# An Antibody Fv on a Helix-Turn-Helix Regulator: Reading the Interface

The binder, an antibody Fv, covers a compact patch on a bacterial helix-turn-helix transcriptional regulator, a class of protein that typically binds DNA. The patch mixes exposed aromatic rings, small polar side chains and several arginines, with helices on either side of short loops. The structures and the changes in binding described here all come from computation; none has been measured.

Target: MDKEKLLKKFGEKVKLKRAELKLSQEELAFKCGFDRTYISLVERGLRNTSLSNLSILAEGLNTTISSLTEDL

Starting design, heavy chain (HC) then light chain (LC): VH: QVQLQQSGAELVRPGTSVKISCKASGYRRFNIFIGWVKQRPGHGLEWIGDIDINDGDTNYNEKFKGKATLTADTSSSTAYMQLSSLTSEDSAVYFCATRQRSDQYWGQGTTLTVSS VL: DIQMTQSSSSFSVSLGDRTTITCKASEDIKKDLAWFQQKPGNAPRLLISGASTLGTGVPSRFSGSGSGKDYTLSITSLQTEDVATYYCQQQYSIRLTFGGGTKLEIK

This is the structural model for those sequences.
Amino acid sequence: MDKEKLLKKFGEKVKLKRAELKLSQEELAFKCGFDRTYISLVERGLRNTSLSNLSILAEGLNTTISSLTEDL
Amino acid sequence: QVQLQQSGAELVRPGTSVKISCKASGYRRFNIFIGWVKQRPGHGLEWIGDIDINDGDTNYNEKFKGKATLTADTSSSTAYMQLSSLTSEDSAVYFCATRQRSDQYWGQGTTLTVSS
Amino acid sequence: DIQMTQSSSSFSVSLGDRTTITCKASEDIKKDLAWFQQKPGNAPRLLISGASTLGTGVPSRFSGSGSGKDYTLSITSLQTEDVATYYCQQQYSIRLTFGGGTKLEIK
């Protein structure tokens, strides 16, 4: 799978998980300790998420790395 | 509180390289992007690129590809910017900066003078 | 890249007056805009993030507004310490860009 396609699929998964929690992009960024624009960039497939950032993001979404990366 | 401490001023000759450091401290999680900004007198601010200190993932302004190389040492929380093939156009103050939630923190700046 | 235009390079204003500084983006940046203040010899200081969120410790006489491509920074009751250069920056793209800066001077 090419990087651009993978990042867009992951971004959509993050968006869906965030919507389930009824969090804004800014609220999730604050919860995770990221800068205010980070979630927007990830959801648009513009930011490659490292394993360490993925762990923090999963924690903020009340889920696991396994669940968050499922079916990508 | 986040603090960014940059390495000191540099006076160098054209055609050489220089490496500027930016040490980050005072944050609880090591999930921070360090951005780099160039400022020449009379030219305003230019974003060079950024790096994730945790894994070295980088994004560059196209103008600075080939000129700037961003690296990081996770264990020391230090980001580096190497500038190569220096010319007088590279003489500037260089800042590092990082964003945390809705705030932004800046290093004190590093003055680079490229002189023949 | 998203171009940011600050149409005025400098303003002269009187102490106590209200002034505005404008910034135009080449495309919609969804309010992902920051304003910075810079005095000679110093690093820039964040004033406003997200178009309208006041930075920590920034006096309430500073405010920001705008959406889409058009953004403004307002300074009410101008003080001597507000003499500086003001830059906008879009933070919507992965590749950040600054406006050219607006220098604020006292008459």

Numbering is sequential along each chain, not an antibody scheme. In the starting model, HC covers F30 to R36 and the S50 loop of the target, while LC reaches R36, R44 and R47. The starting design is the first running best. A mutation is carried forward only if it is predicted to improve on the running best; otherwise it is dropped.

## The helix edge at E59

Step 1 is HC R29F, in CDR-H1. With R29F, the binder is predicted to hold the target less firmly. R29 forms a salt bridge with the target's E59. F29 cannot, and packs against G33 instead. The likely reason is charge: phenylalanine leaves the acidic E59 without a partner.

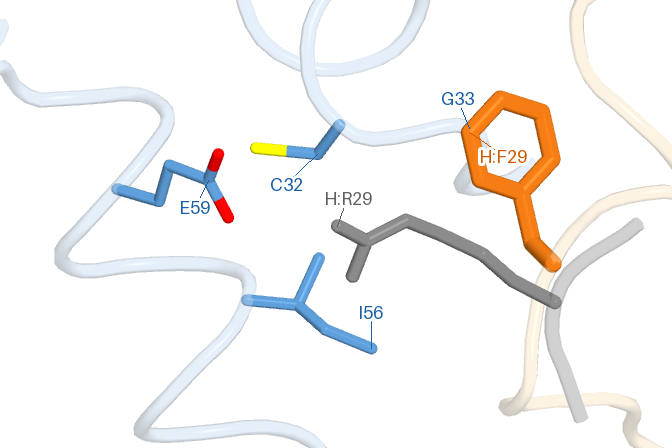
HC R29F near target residues C32, G33, I56 and E59, with the old side chain in gray, the new one in orange and the target in blue. In every panel, a dashed line is a polar contact in that particular model; the text follows the consensus of the predictions, so the two can differ.

## The turn from F30 to R36

Step 2 combines three HC mutations: N31A in CDR-H1, D55N in CDR-H2 and R101L in CDR-H3. For the binder carrying all three, the association with the target is predicted to be favored over the running best, so all three are carried forward. A31 still packs on F34, as N31 did. D55 hydrogen-bonds to S50, whereas N55 reaches the backbone of N48. L101 gives up R101's hydrogen bond to the backbone of F30 but keeps the packing on F30 and G33. A nonpolar side chain plausibly suits the F30 ring, though nothing here separates the three contributions.

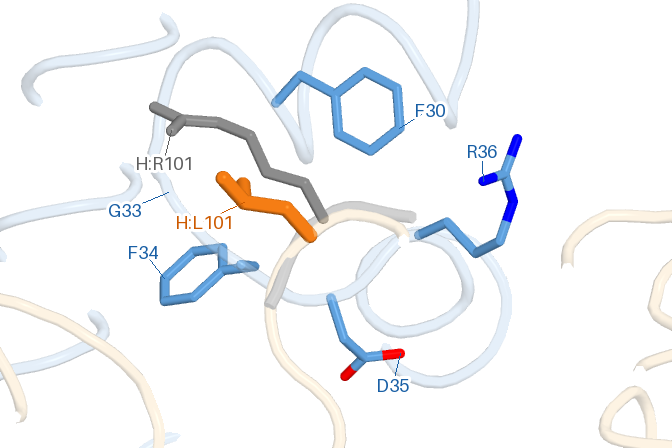
HC R101L beside target residues F30, G33, F34, D35 and R36.

Step 3 joins HC F30Y, D57E and L101D. Here is what the trio does to this binder: it lowers the predicted affinity. Y30, like F30, makes only light contact. D57 has a salt bridge with the target's K3 and a hydrogen bond to N48; E57 merely grazes both. D101 still packs on F30 but loses G33 and the backbone pairing with R36. The small, charged aspartate may be a poor match for the F30 ring, but the trio alone cannot show which change matters.

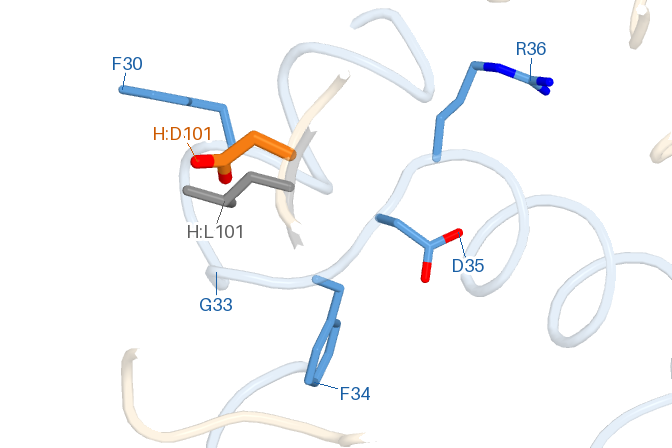
HC L101D beside target residues F30, G33, F34, D35 and R36.

Step 4 tests HC L101D alone. In simulations of the complex with the target, the L101D variant is predicted to bind far less favorably than the running best. Packing on G33 disappears again, and the backbone pairing shifts from R36 to F34. Hydrogen bonds from HC S102 and LC S49 to R36 are lost, while LC D32 forms a salt bridge with R36. This single change isolates the aspartate as harmful in the model, probably because it puts charge where leucine offers a nonpolar surface.

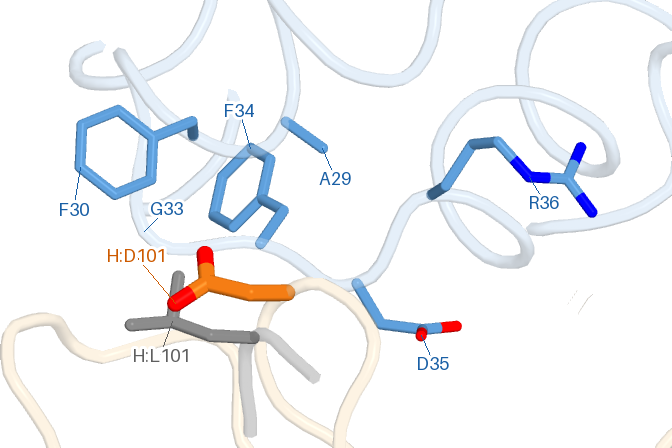
HC L101D, as a single mutation, beside target residues A29, F30, G33, F34, D35 and R36.

Step 5 combines HC F30L, D50Q and L101I. With these three, the binder is predicted to hold the target much less firmly. In the running best, D50 in CDR-H2 forms a salt bridge with R47, which an uncharged glutamine cannot replace. Beyond that, the model places the variant too uncertainly for its contacts to be read, so the drop cannot be assigned to any one mutation.

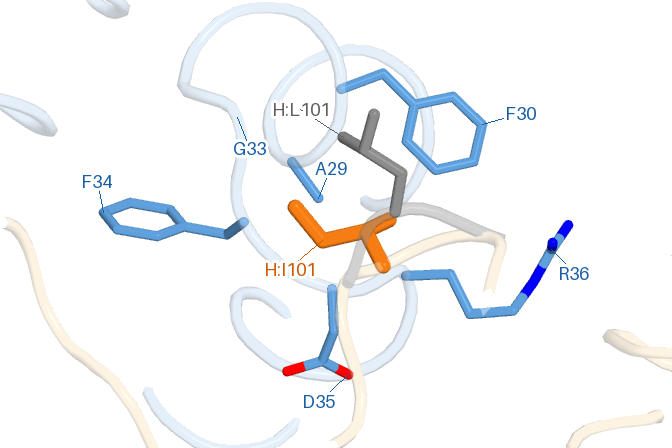
HC L101I, laid onto the earlier design's pose, beside target residues A29, F30, G33, F34, D35 and R36.

## The polar loop at S50

Step 6 is HC N54S, in CDR-H2. For the binder carrying N54S, the association with the target is predicted to be favored over the running best, and S54 is carried forward. N54 only skims S50, S52 and N53, whereas S54 hydrogen-bonds to S50. Its neighbor N55 now packs on S50 as well. A small hydroxyl side chain appears to suit this polar spot.

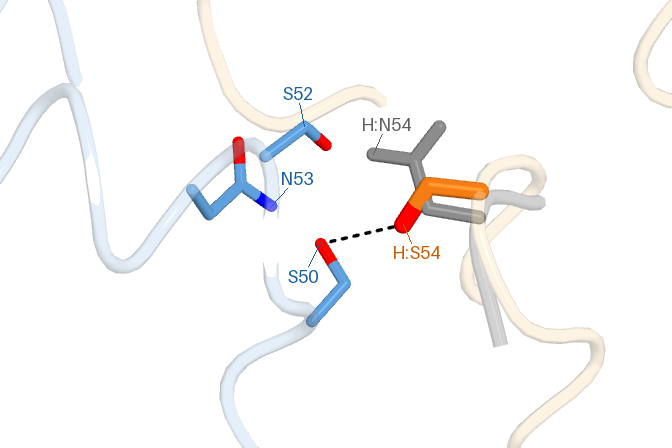
HC N54S beside target residues S50, S52 and N53.

## Around R36

Step 7 is LC T53K, in CDR-L2. Here is what T53K does to this binder: it lowers the predicted affinity. T53 has only slight contact with R36, while K53 forms a salt bridge with the target's E26. Yet the hydrogen bonds from HC S102 and LC S49 to R36 vanish, and LC D32 pairs with R36 instead. The new salt bridge may simply not repay what is lost around R36.

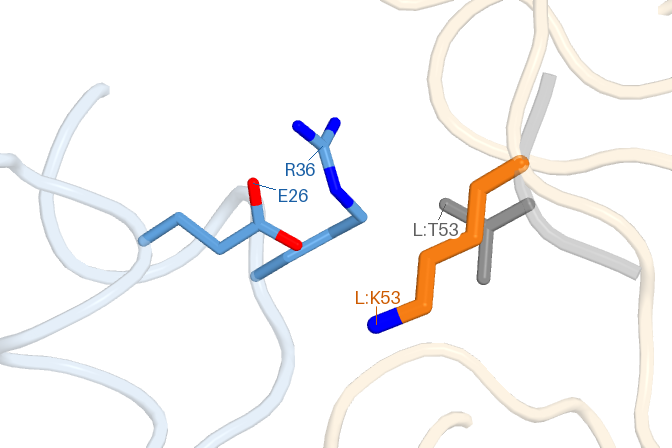
LC T53K beside target residues E26 and R36.

Step 8 is HC L101F, in CDR-H3. In simulations of the complex with the target, the L101F variant is predicted to bind less favorably than the running best. F101 keeps the packing on F30 and the backbone pairing with R36, but not the packing on G33. Elsewhere, HC R99 loses its hydrogen bond to T37, and LC I94 loses its packing on L46. Phenylalanine is nonpolar too, so its greater bulk is the likelier problem.

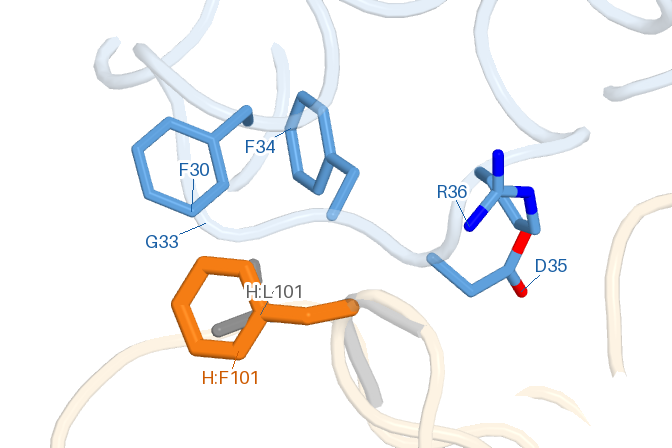
HC L101F beside target residues F30, G33, F34, D35 and R36.

## From Y38 to S50

Step 9 is HC F33Y, in CDR-H1. With F33Y, the binder is predicted to hold the target about as firmly as before, so F33 stays. Both side chains pack on Y38 and R47. The aromatic ring is common to both, and the added hydroxyl brings no new contact.

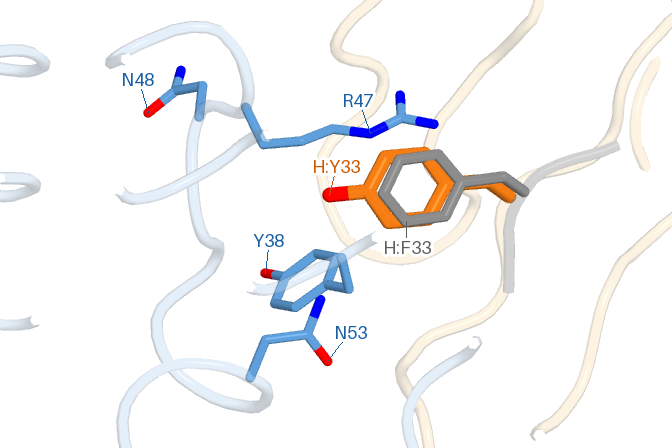
HC F33Y beside target residues Y38, R47, N48 and N53.

Step 10 is HC N55K, in CDR-H2. For the binder carrying N55K, the association with the target is predicted to be strongly disfavored relative to the running best. N55 hydrogen-bonds to the backbone of N48 and packs on S50. No reliable placement emerges for K55, so its contacts explain nothing directly; a longer, positively charged side chain may not fit where asparagine does.

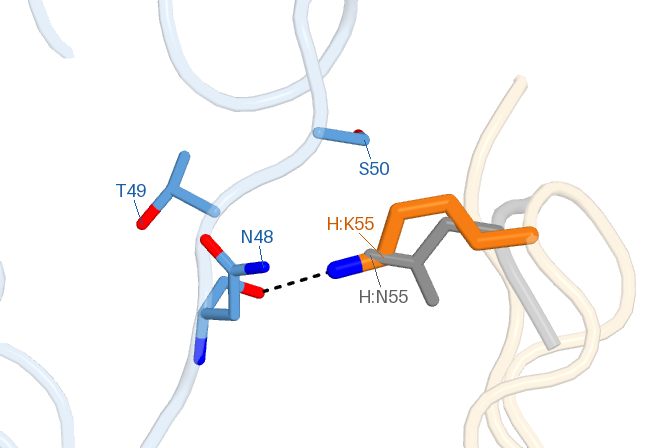
HC N55K beside target residues N48, T49 and S50.

## The arginines R44, R47 and R36

Step 11 is LC Y92E, in CDR-L3. Here is what Y92E does to this binder: it lowers the predicted affinity. Y92 packs on R44 and hydrogen-bonds to it through its own backbone. E92 keeps the backbone bond and adds a salt bridge, but the packing is gone. The distant salt bridge between HC R29 and E59 is lost too. Here the tyrosine's broad aromatic surface seems worth more than a negative charge.

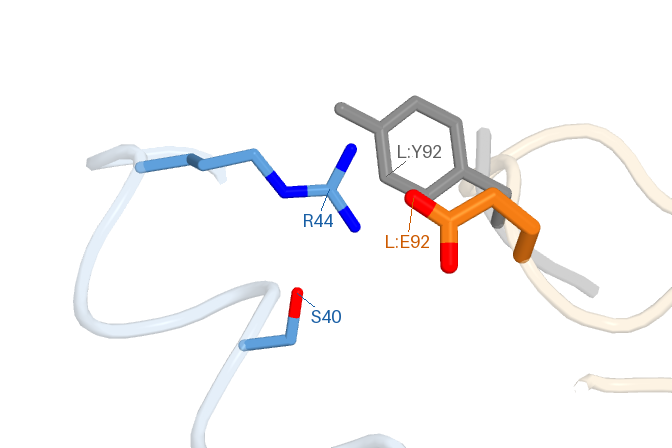
LC Y92E beside target residues S40 and R44.

Step 12 joins HC F30Y and F33D, both in CDR-H1, with S102D in CDR-H3. In simulations of the complex with the target, this triple variant is predicted to bind less favorably than the running best. D33 forms a salt bridge with R47 and D102 one with R36. In exchange, F33's packing on Y38 and R47 is lost, and D50 gives up its salt bridge with R47 while D52 gains one. The added charge may not compensate for the missing aromatic packing, but the three mutations are not separated.

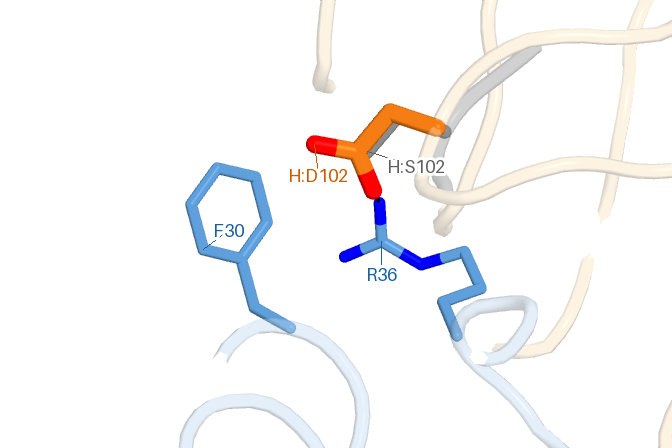
HC S102D beside target residues F30 and R36.

Step 13 is LC G50R, in CDR-L2. With G50R, the binder is predicted to hold the target much less firmly. G50 lies lightly against R36; R50 packs on it, bringing two positive charges close together. HC L101 loses its backbone pairing with R36, and HC S102 its hydrogen bond there. Repulsion between like charges is a reasonable explanation.

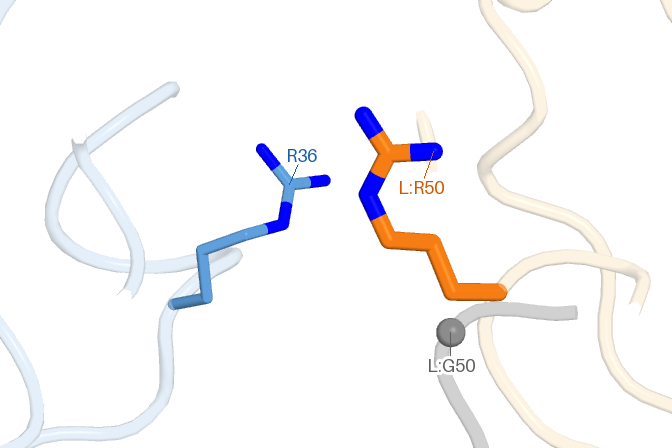
LC G50R beside target residue R36.

## The turn again, and the rim

Step 14 returns to HC L101D, now with S54 present. For the binder carrying L101D, the association with the target is again predicted to be strongly disfavored relative to the running best. D101 loses G33, and its backbone pairing moves from R36 to F34. S102 turns from R36 to E26. As before, aspartate's charge probably suits this nonpolar contact badly, and S54 does not rescue it.

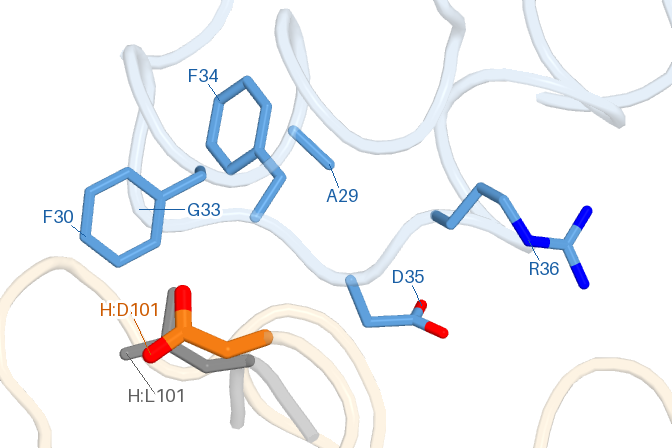
HC L101D, with S54 present, beside target residues A29, F30, G33, F34, D35 and R36.

Step 15 is HC N59V, in CDR-H2. Here is what N59V does to this binder: it leaves the predicted affinity about unchanged, and N59 is kept. Either side chain only brushes R47, so swapping a polar group for a nonpolar one probably has little to disturb.

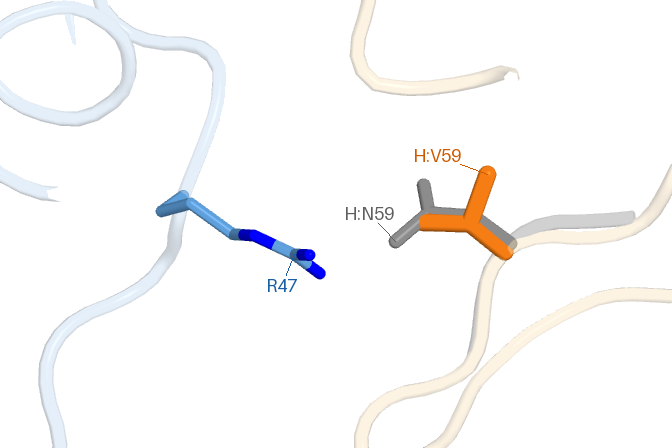
HC N59V beside target residue R47.

Step 16 combines HC F30Y, S54G and Q100Y, from CDR-H1, CDR-H2 and CDR-H3. In simulations of the complex with the target, this variant is predicted to bind less favorably than the running best. Y30 packs on G33 and F34, and Y100 on G33. However, G54 has no side chain to replace S54's hydrogen bond to S50, and L101 and S102 both lose their bonds to R36. The new aromatic contacts may not cover these losses, though the mutations' shares remain unknown.

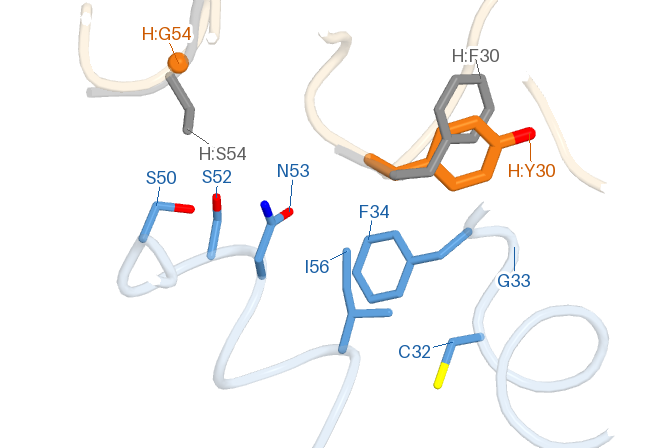
HC F30Y and S54G beside target residues C32, G33, F34, S50, S52, N53 and I56.

## The assembled interface

The overall best is the starting design with HC N31A, N54S, D55N and R101L. It is predicted to bind far better than the start, and its interface is modelled with moderate confidence.

Final design, HC then LC: VH: QVQLQQSGAELVRPGTSVKISCKASGYRRFAIFIGWVKQRPGHGLEWIGDIDISNGDTNYNEKFKGKATLTADTSSSTAYMQLSSLTSEDSAVYFCATRQLSDQYWGQGTTLTVSS VL: DIQMTQSSSSFSVSLGDRTTITCKASEDIKKDLAWFQQKPGNAPRLLISGASTLGTGVPSRFSGSGSGKDYTLSITSLQTEDVATYYCQQQYSIRLTFGGGTKLEIK

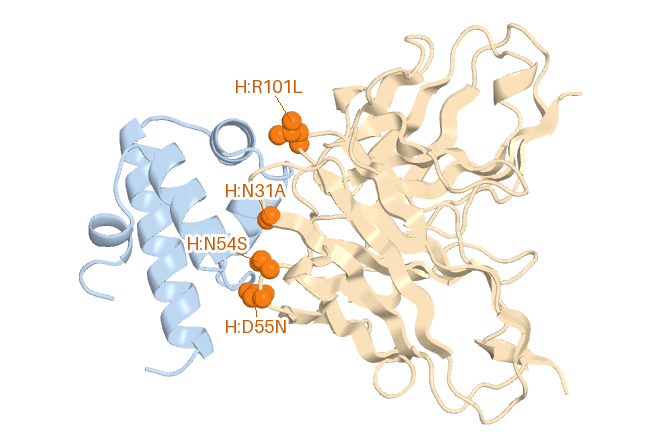
The whole final complex, with the target in pale blue, the binder in pale orange and the side chains that differ from the start as orange spheres.

## What this target wants from a binder

The predictions favor a medium-sized nonpolar side chain at HC 101, against F30 and G33. Leucine serves there; aspartate is strongly disfavored in two backgrounds, and phenylalanine is also worse. Isoleucine appears only in a combination, so it remains unjudged.

Around S50, they favor small polar side chains: serine at HC 54 and asparagine, not lysine, at HC 55. At HC 29, arginine answers E59 better than phenylalanine does. HC 33 wants an aromatic ring, either phenylalanine or tyrosine, and LC 92 favors tyrosine over glutamate against R44. HC 59 tolerates either asparagine or valine.

The target's basic residues invite acidic partners, and the final model pairs HC D50 with R47 and HC D57 with K3. Both positions were changed only within losing combinations, so their individual worth is unproven. Nor does every new salt bridge help, as LC T53K and Y92E show.

R36 deserves particular care. The predictions disfavor arginine at LC 50 beside it. In several variants predicted to be weaker, HC S102 loses its hydrogen bond to R36 while LC D32 forms a salt bridge there; whether that shift is cause or consequence is unclear. The safest reading is to preserve the existing contacts around R36 and to avoid buying a new charge pair at the cost of packing.